Changing a minibinder against a Rhodospirillales 3-hydroxylacyl-ACP dehydratase

Target sequence: MDAPRTSIADLIPHAGAMVLLQEVLHWDATGVQCRTTSHLSLGNPLRRRDTLPAIAGVEYGAQAAAVHGALMGQSAAGYLVSVKDCRVDTKYLSDHQGALLVSAIRLMASNGALIYRIVIEEESVSAPHRSLLSGQITVMLDSNDTSIST

Starting binder, 93 residues: SEKEKEKFKKIRELRFKALKKIIKKIDDILDEDGYDDDAILKLDLLYIAALLAANGGASQKALEDLVKNFEEVFNELGLDTSVLDELKKVVKQ

A model of the two together, with the target as the first chain:
């Protein structure tokens, strides 16, 4: 599917610099691929001094999963519960001058839990994209708070 | 009720304050020499998790897991866990 007309900032609950993704490149029922250069921004809230640790890529992946959920019509907010099978191929995302391609592929949805495979790559014009981090994340959906009234 | 909303606002403020202290403590630890790459990776994970909880809000479960993970890593590395005490107090079991 083509990129949506709505910006990522409007699709997820994060605000300001916490919106780490900039552009949806492609999405369908199974997943999404986003693009961003926020790993290069000195204003990135996940930076510690001059560096953005590679493990921050898990949040990039979680935001991509949230974008996918929003595009699929999901109304419940989700939160990251766990990461497994994490492969880390770089120390710092901030070391990579190319844009990041952030993919989230939905593997399972059951009982308020969503499982995504995430892949963070450095975009390359002349060579295959370089994998920086991959893993499997579990996102739990909060109960629908629009109907919670006691 | 307005009274319940004010209580939740206060709890979030206390949690934010407690998380800021933890973030500062981890930042100070990461400035120290002598940690190998594995220790730095674990501390980086805690740092990112604490930042996320502080900036985006965290569920009760996420905060409970953060406290547990923080204790595990700090104990493994021989570090004082007292910085956690304030967060533990405001995180209901």
């Amino acid at each position: 599917m083509d990129a949506p007309r709505t910006s990522i900032a409007d699709l997820i609950p994060h605000a300001g610099a916490m919106v780490l993704l900039q552009e949806v490149l492609h999405w369908d029922a199974t997943g999404v691929q986003c693009r961003t250069t926020s790993h290069l921004s000195l204003g990135n809230p996940l930076r510690r001094r001059d560096t953005l640790p590679a493990i921050a890529g898990v949040e990039y992946g979680a935001q991509a999963a949230a974008v996918h959920g929003a595009l699929m019509g999901q109304s419940a907010a989700g939160y990251l519960v766990s990461v497994k099978d994490c492969r880390v191929d770089t120390k710092y995302l901030s070391d990579h001058q190319g844009a990041l391609l952030v993919s989230a592929i939905r593997l399972m949805a059951s009982n308020g839990a969503l499982i995504y495979r995430i892949v963070i790559e450095e975009e390359s014009v002349s060579a295959p994209h370089r994998s920086l981090l991959s893993g499997q994340i579990t996102v739990m959906l909060d109960s629908n708070d629009t109907s919670i009234s006691t | 009720s307005e009274k319940e909303k004010e209580k939740f606002k206060k709890i979030r403020e206390l949690r934010f304050k407690a998380l800021k202290k933890i973030i500062k403590k981890i930042d100070d630890i990461l400035d120290e020499d002598g940690y190998d790459d594995d220790a730095i990776l674990k501390l980086d994970l805690l740092y990112i998790a604490a930042l996320l909880a502080a900036n985006g809000g965290a569920s009760q479960k996420a905060l409970e897991d953060l406290v547990k993970n923080f204790e595990e890593v700090f104990n493994e590395l021989g570090l004082d866990t007292s910085v956690l005490d304030e967060l533990k107090k405001v995180v209901k079991q």

The target site combines charged loop residues (R48, R49), nonpolar ones (M18, L46, P53), a helix bearing I55 through E59, and a strand around Y79. The binder meets it mainly through its first two helices.

All structures and effects here are computed predictions, unverified by experiment. Each trial changes the reference, the best design so far, which stays in place unless replaced. Changes are always in the binder and come in pairs, so individual effects are inferences.

Trial 1. Binder D27 forms salt bridges with target R48 and R49, while binder I48 rests against target L46 and A56. Do D27E and I48Y damage the interface?

Result: Yes, binding likely suffers. The binder shifts, and Y48 hydrogen-bonds to the target's L46 backbone, but E27 loses the arginines. Glutamate keeps the charge yet may be too long here.

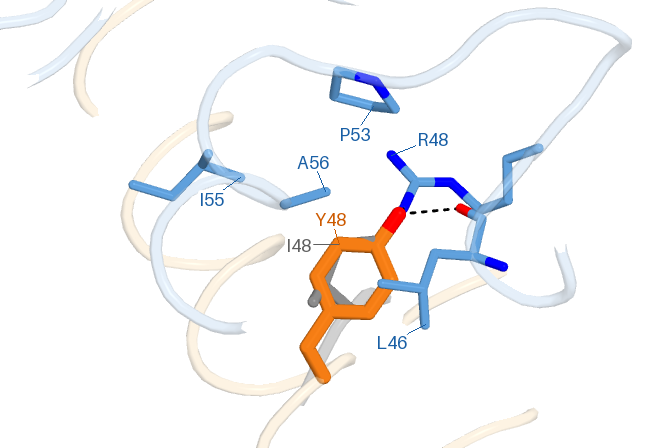
I48Y near target L46, R48 and A56, with the old side chain gray, the new one orange and target residues blue. Dashes in these pictures mark polar contacts in a single prediction; the description keeps to bonds found in a majority of the models.

Trial 2. Binder L41 grazes target I55, and L51 leans on target L46. Does a variant with L41F and L51F at least match the reference?

Result: No, it is predicted to fall short. It cannot be placed reliably on the target; the rigid rings may crowd these spots.

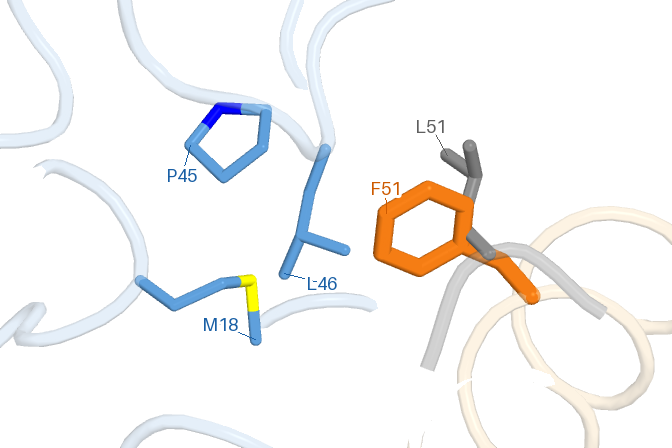
L51F near target M18, P45 and L46.

Trial 3. Binder L30 lies against target R48, and L51 against target L46. Do L30N and L51R improve complementarity?

Result: No, predicted binding worsens greatly, and no dependable arrangement emerges. Both changes make a greasy contact polar, which plausibly weakens the packing.

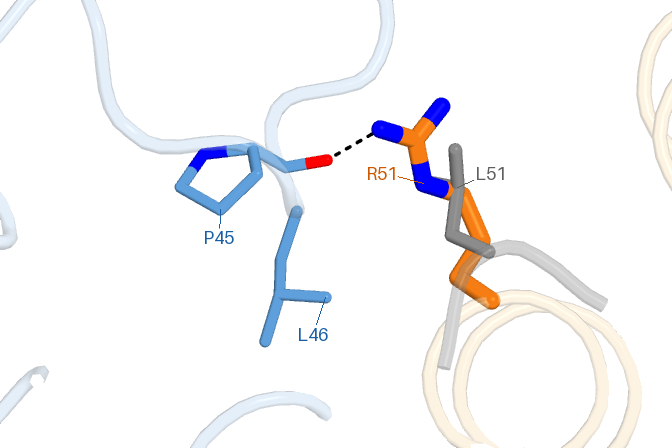
L51R beside target P45 and L46.

Trial 4. Neither F8 in the binder's first helix nor D65 in its third holds a lasting contact with the target. After F8Q and D65N, how well does it bind?

Result: Probably better than before, and this becomes the reference. Q8 remains uninvolved, while N65 settles against target Y79 and V81. The binder repositions, adding contacts that include a hydrogen bond from its S59 to target D142. Removing a charge may ease the approach to the nonpolar strand.

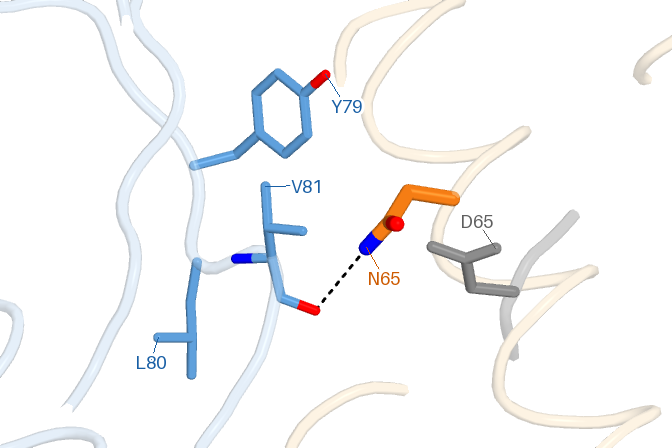
D65N beside target Y79, L80 and V81.

Trial 5. Binder K61 and A62 both touch target Y79. How do K61S and A62Y affect binding?

Result: Very negatively, most likely. S61 lets go, Y62 meets target L80 instead, and the displaced binder loses target M18, V58 and V88. The strand may suit a long side chain at 61 and a small one at 62.

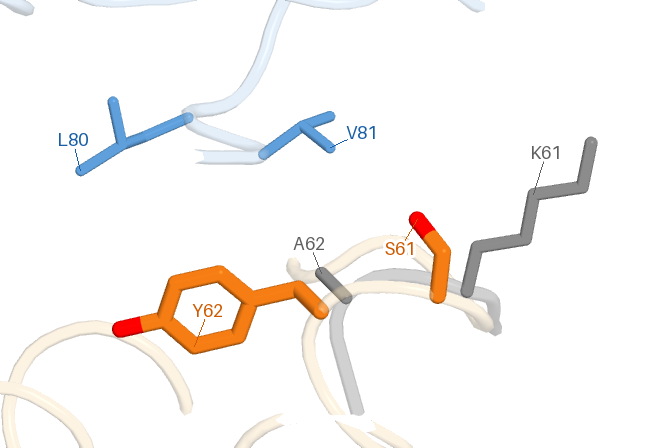
K61S and A62Y near target L80 and V81, with the old binder laid onto the new pose.

Trial 6. Binder Q8 is off the interface, and L30 touches target R48. Could you tell me whether Q8R and L30Y improve affinity?

Result: No, predicted affinity drops sharply. R8 gains no partner. Y30 still touches target R48, but binder D31 loses its salt bridge there, perhaps because the ring disturbs the arginine.

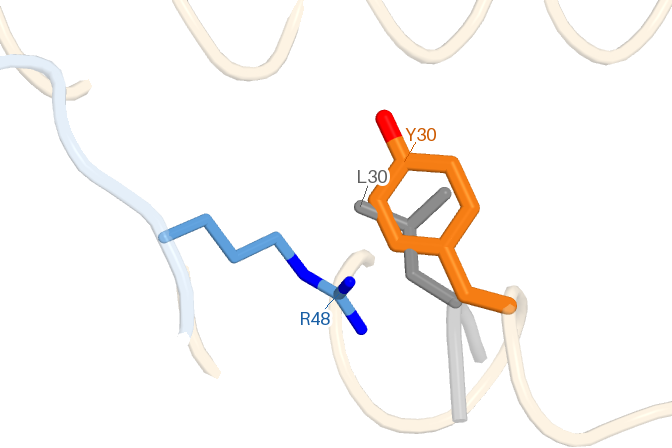
L30Y beside target R48.

Trial 7. Binder D27 pairs with target R48 and R49, and L41 now contacts target I55 and V88. Do D27K and L41Q harm the interface?

Result: Yes, binding likely suffers. K27 disengages, presumably repelled by the arginines, and polar Q41 keeps only target I55.

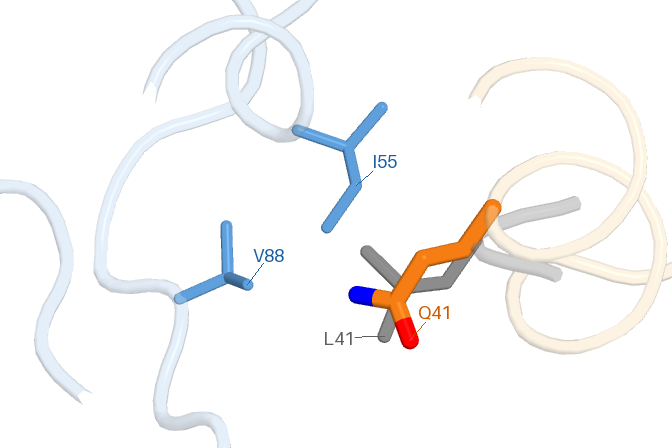
L41Q near target I55 and V88.

Trial 8. Binder L30 meets target R48, while I48 nestles among target L46, I55 and A56. Is a variant with L30F and I48V at least as good as the reference?

Result: No, it is predicted to fall far short, with no trustworthy placement. Valine may underfill the nonpolar patch, or the ring may crowd the arginine.

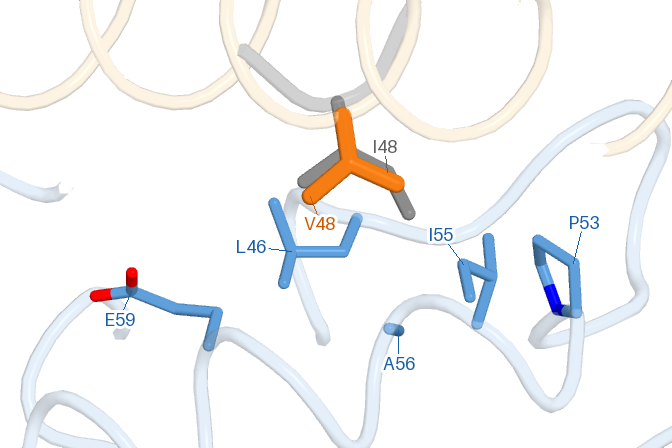
I48V among target L46, P53, I55, A56 and E59.

Trial 9. Binder D27 bridges to the target's arginines, and L45 covers target I55 and V58. Do D27E and L45M make a better fit?

Result: No, modelled binding worsens. M45 trades target V58 for V83, and E27 only brushes target R48. A second glutamate losing these salt bridges suggests that length matters as well as charge.

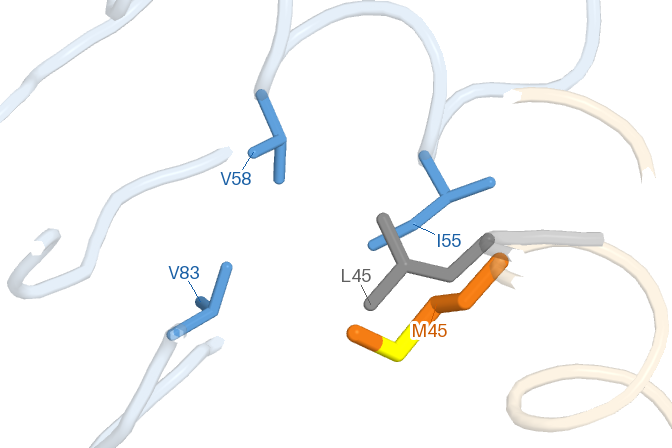
L45M near target I55, V58 and V83.

Trial 10. Binder Q8 has no regular partner, whereas N65 lies against target Y79 and V81. How well does the design bind after Q8E and N65L?

Result: Probably less well than before. E8 stays uninvolved, L65 retains only target V81, and the hydrogen bond to target D142 disappears. A small neutral amide seems to suit this strand better than a greasy group.

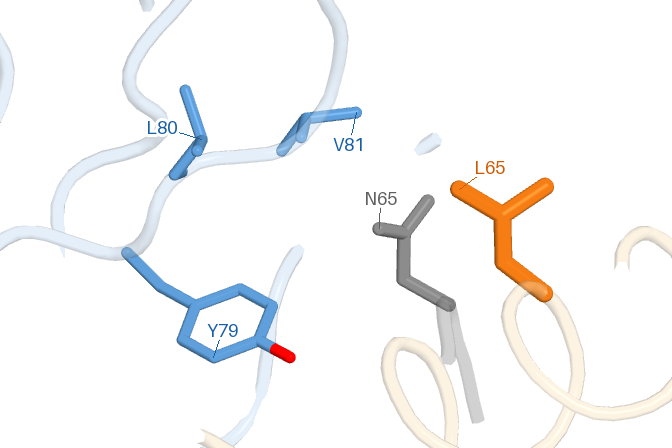
N65L beside target Y79, L80 and V81.

Trial 11. Binder Q8 sits clear of the target, while Y47 rests against target R48. What is the impact of Q8F and Y47K?

Result: Strongly negative, most likely, leaving the binder's placement uncertain. The starting design tolerates F8, so suspicion falls on replacing an aromatic partner for arginine with a like charge.

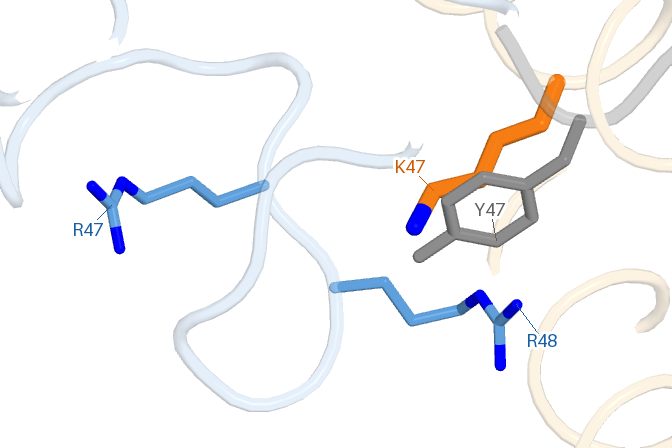
Y47K near target R47 and R48.

Trial 12. Binder L52 contacts target M18, L46 and E59, and A62 touches target Y79. Would you say L52M and A62L improve affinity?

Result: No, computed affinity drops. Both keep their partners, but contacts with target V58 and D142 vanish, as does that between binder N65 and target Y79. Added bulk at 62 may push its neighbors away.

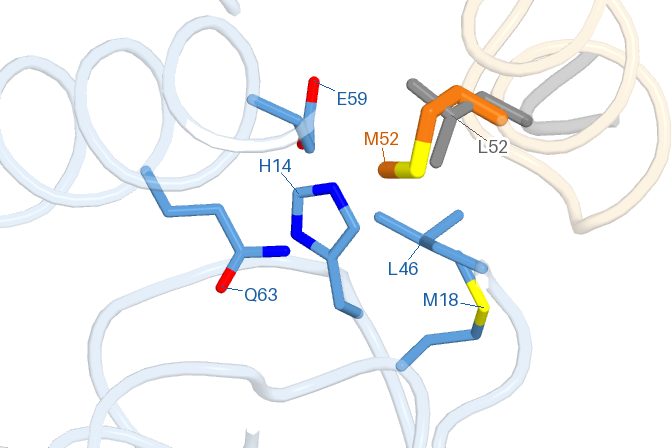
L52M among target H14, M18, L46, E59 and Q63.

Trial 13. Binder L41 touches target I55 and V88, and L52 sits against target M18, L46 and E59. Do L41M and L52A damage the interface?

Result: No, they likely benefit binding, and both enter the reference. M41 keeps only target I55, and A52 just skims leucine's former partners. These contacts do not explain the gain, though relieving crowding beside charged target E59 might.

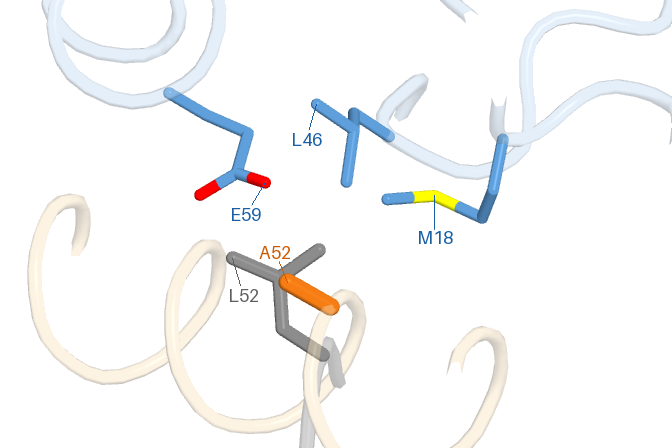
L52A near target M18, L46 and E59.

Trial 14. Binder A52 lightly touches target M18, L46 and E59, and G56 grazes target M18. Does a variant with A52S and G56T measure up to the reference?

Result: Yes, it is predicted to surpass it by far, and replaces it. S52 hydrogen-bonds to target H14 and E59, T56 fits against target P13 and H14, and binder N55 gains a hydrogen bond to the target's A15 backbone. The small hydroxyl probably satisfies polar groups that alanine cannot, while threonine fills space left by glycine.

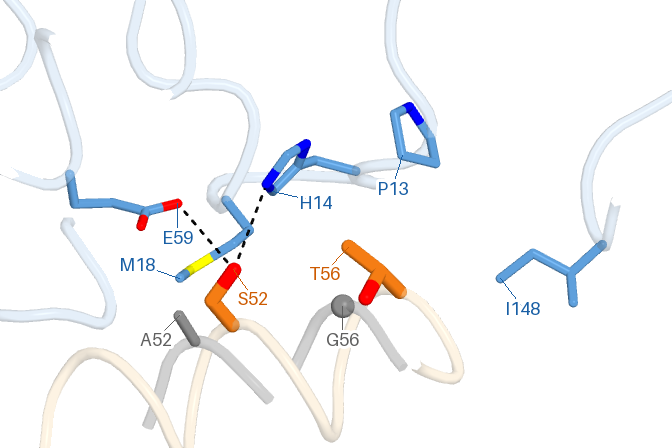
A52S and G56T near target P13, H14, M18 and E59.

Trial 15. Binder L30 touches target R48 and shares a backbone hydrogen bond with it, while I48 contacts target L46, I55, A56 and E59. Do L30Y and I48N improve complementarity?

Result: No, predicted binding worsens. Both new residues hydrogen-bond to target R48, but binder D31 loses its salt bridge there, and N48 abandons the target helix. The new bonds apparently cannot repay these losses.

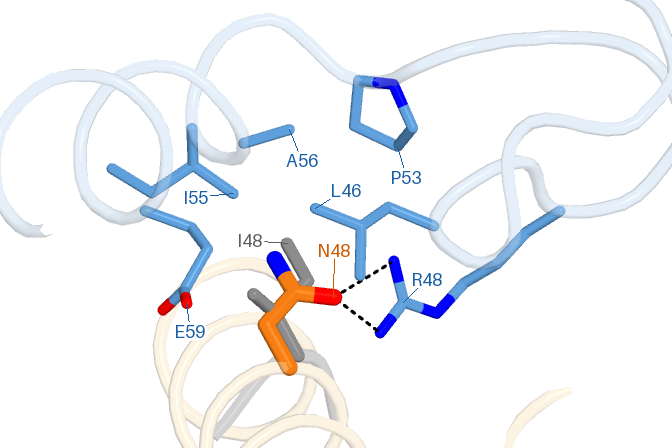
I48N among target L46, R48, P53, I55, A56 and E59.

The best design comes from trial 14 and carries F8Q, L41M, A52S (from the original leucine), G56T and D65N. It is predicted to bind far better than the start, with a confidently modelled interface.

Final binder: SEKEKEKQKKIRELRFKALKKIIKKIDDILDEDGYDDDAIMKLDLLYIAALSAANTGASQKALENLVKNFEEVFNELGLDTSVLDELKKVVKQ

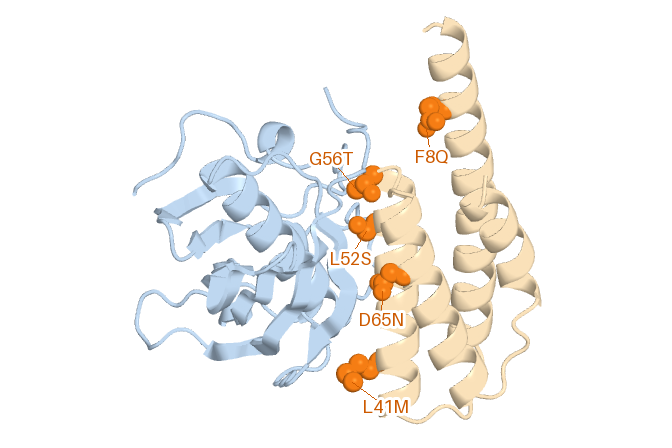
The final complex, with the target pale blue, the binder pale orange and side chains that differ from the start as orange spheres.

For this target, the predictions favor aspartates at binder positions 27 and 31 facing target R48 and R49, supported by binder L30 and Y47. They favor nonpolar binder residues M41, L45, I48 and L51 over the patch around target L46 and I55. Near target P13, H14 and E59, they favor small hydroxyl-bearing side chains, binder S52 and T56. Along the target's Y79 strand, they favor a long lysine at 61, a small alanine at 62 and a neutral amide at 65.

Although no change is tested alone, the predictions argue against glutamate at 27, positive charge at 27, 47 or 51, rings at 30, bulk at 62, and replacing the isoleucine at 48 with a smaller, polar or aromatic residue.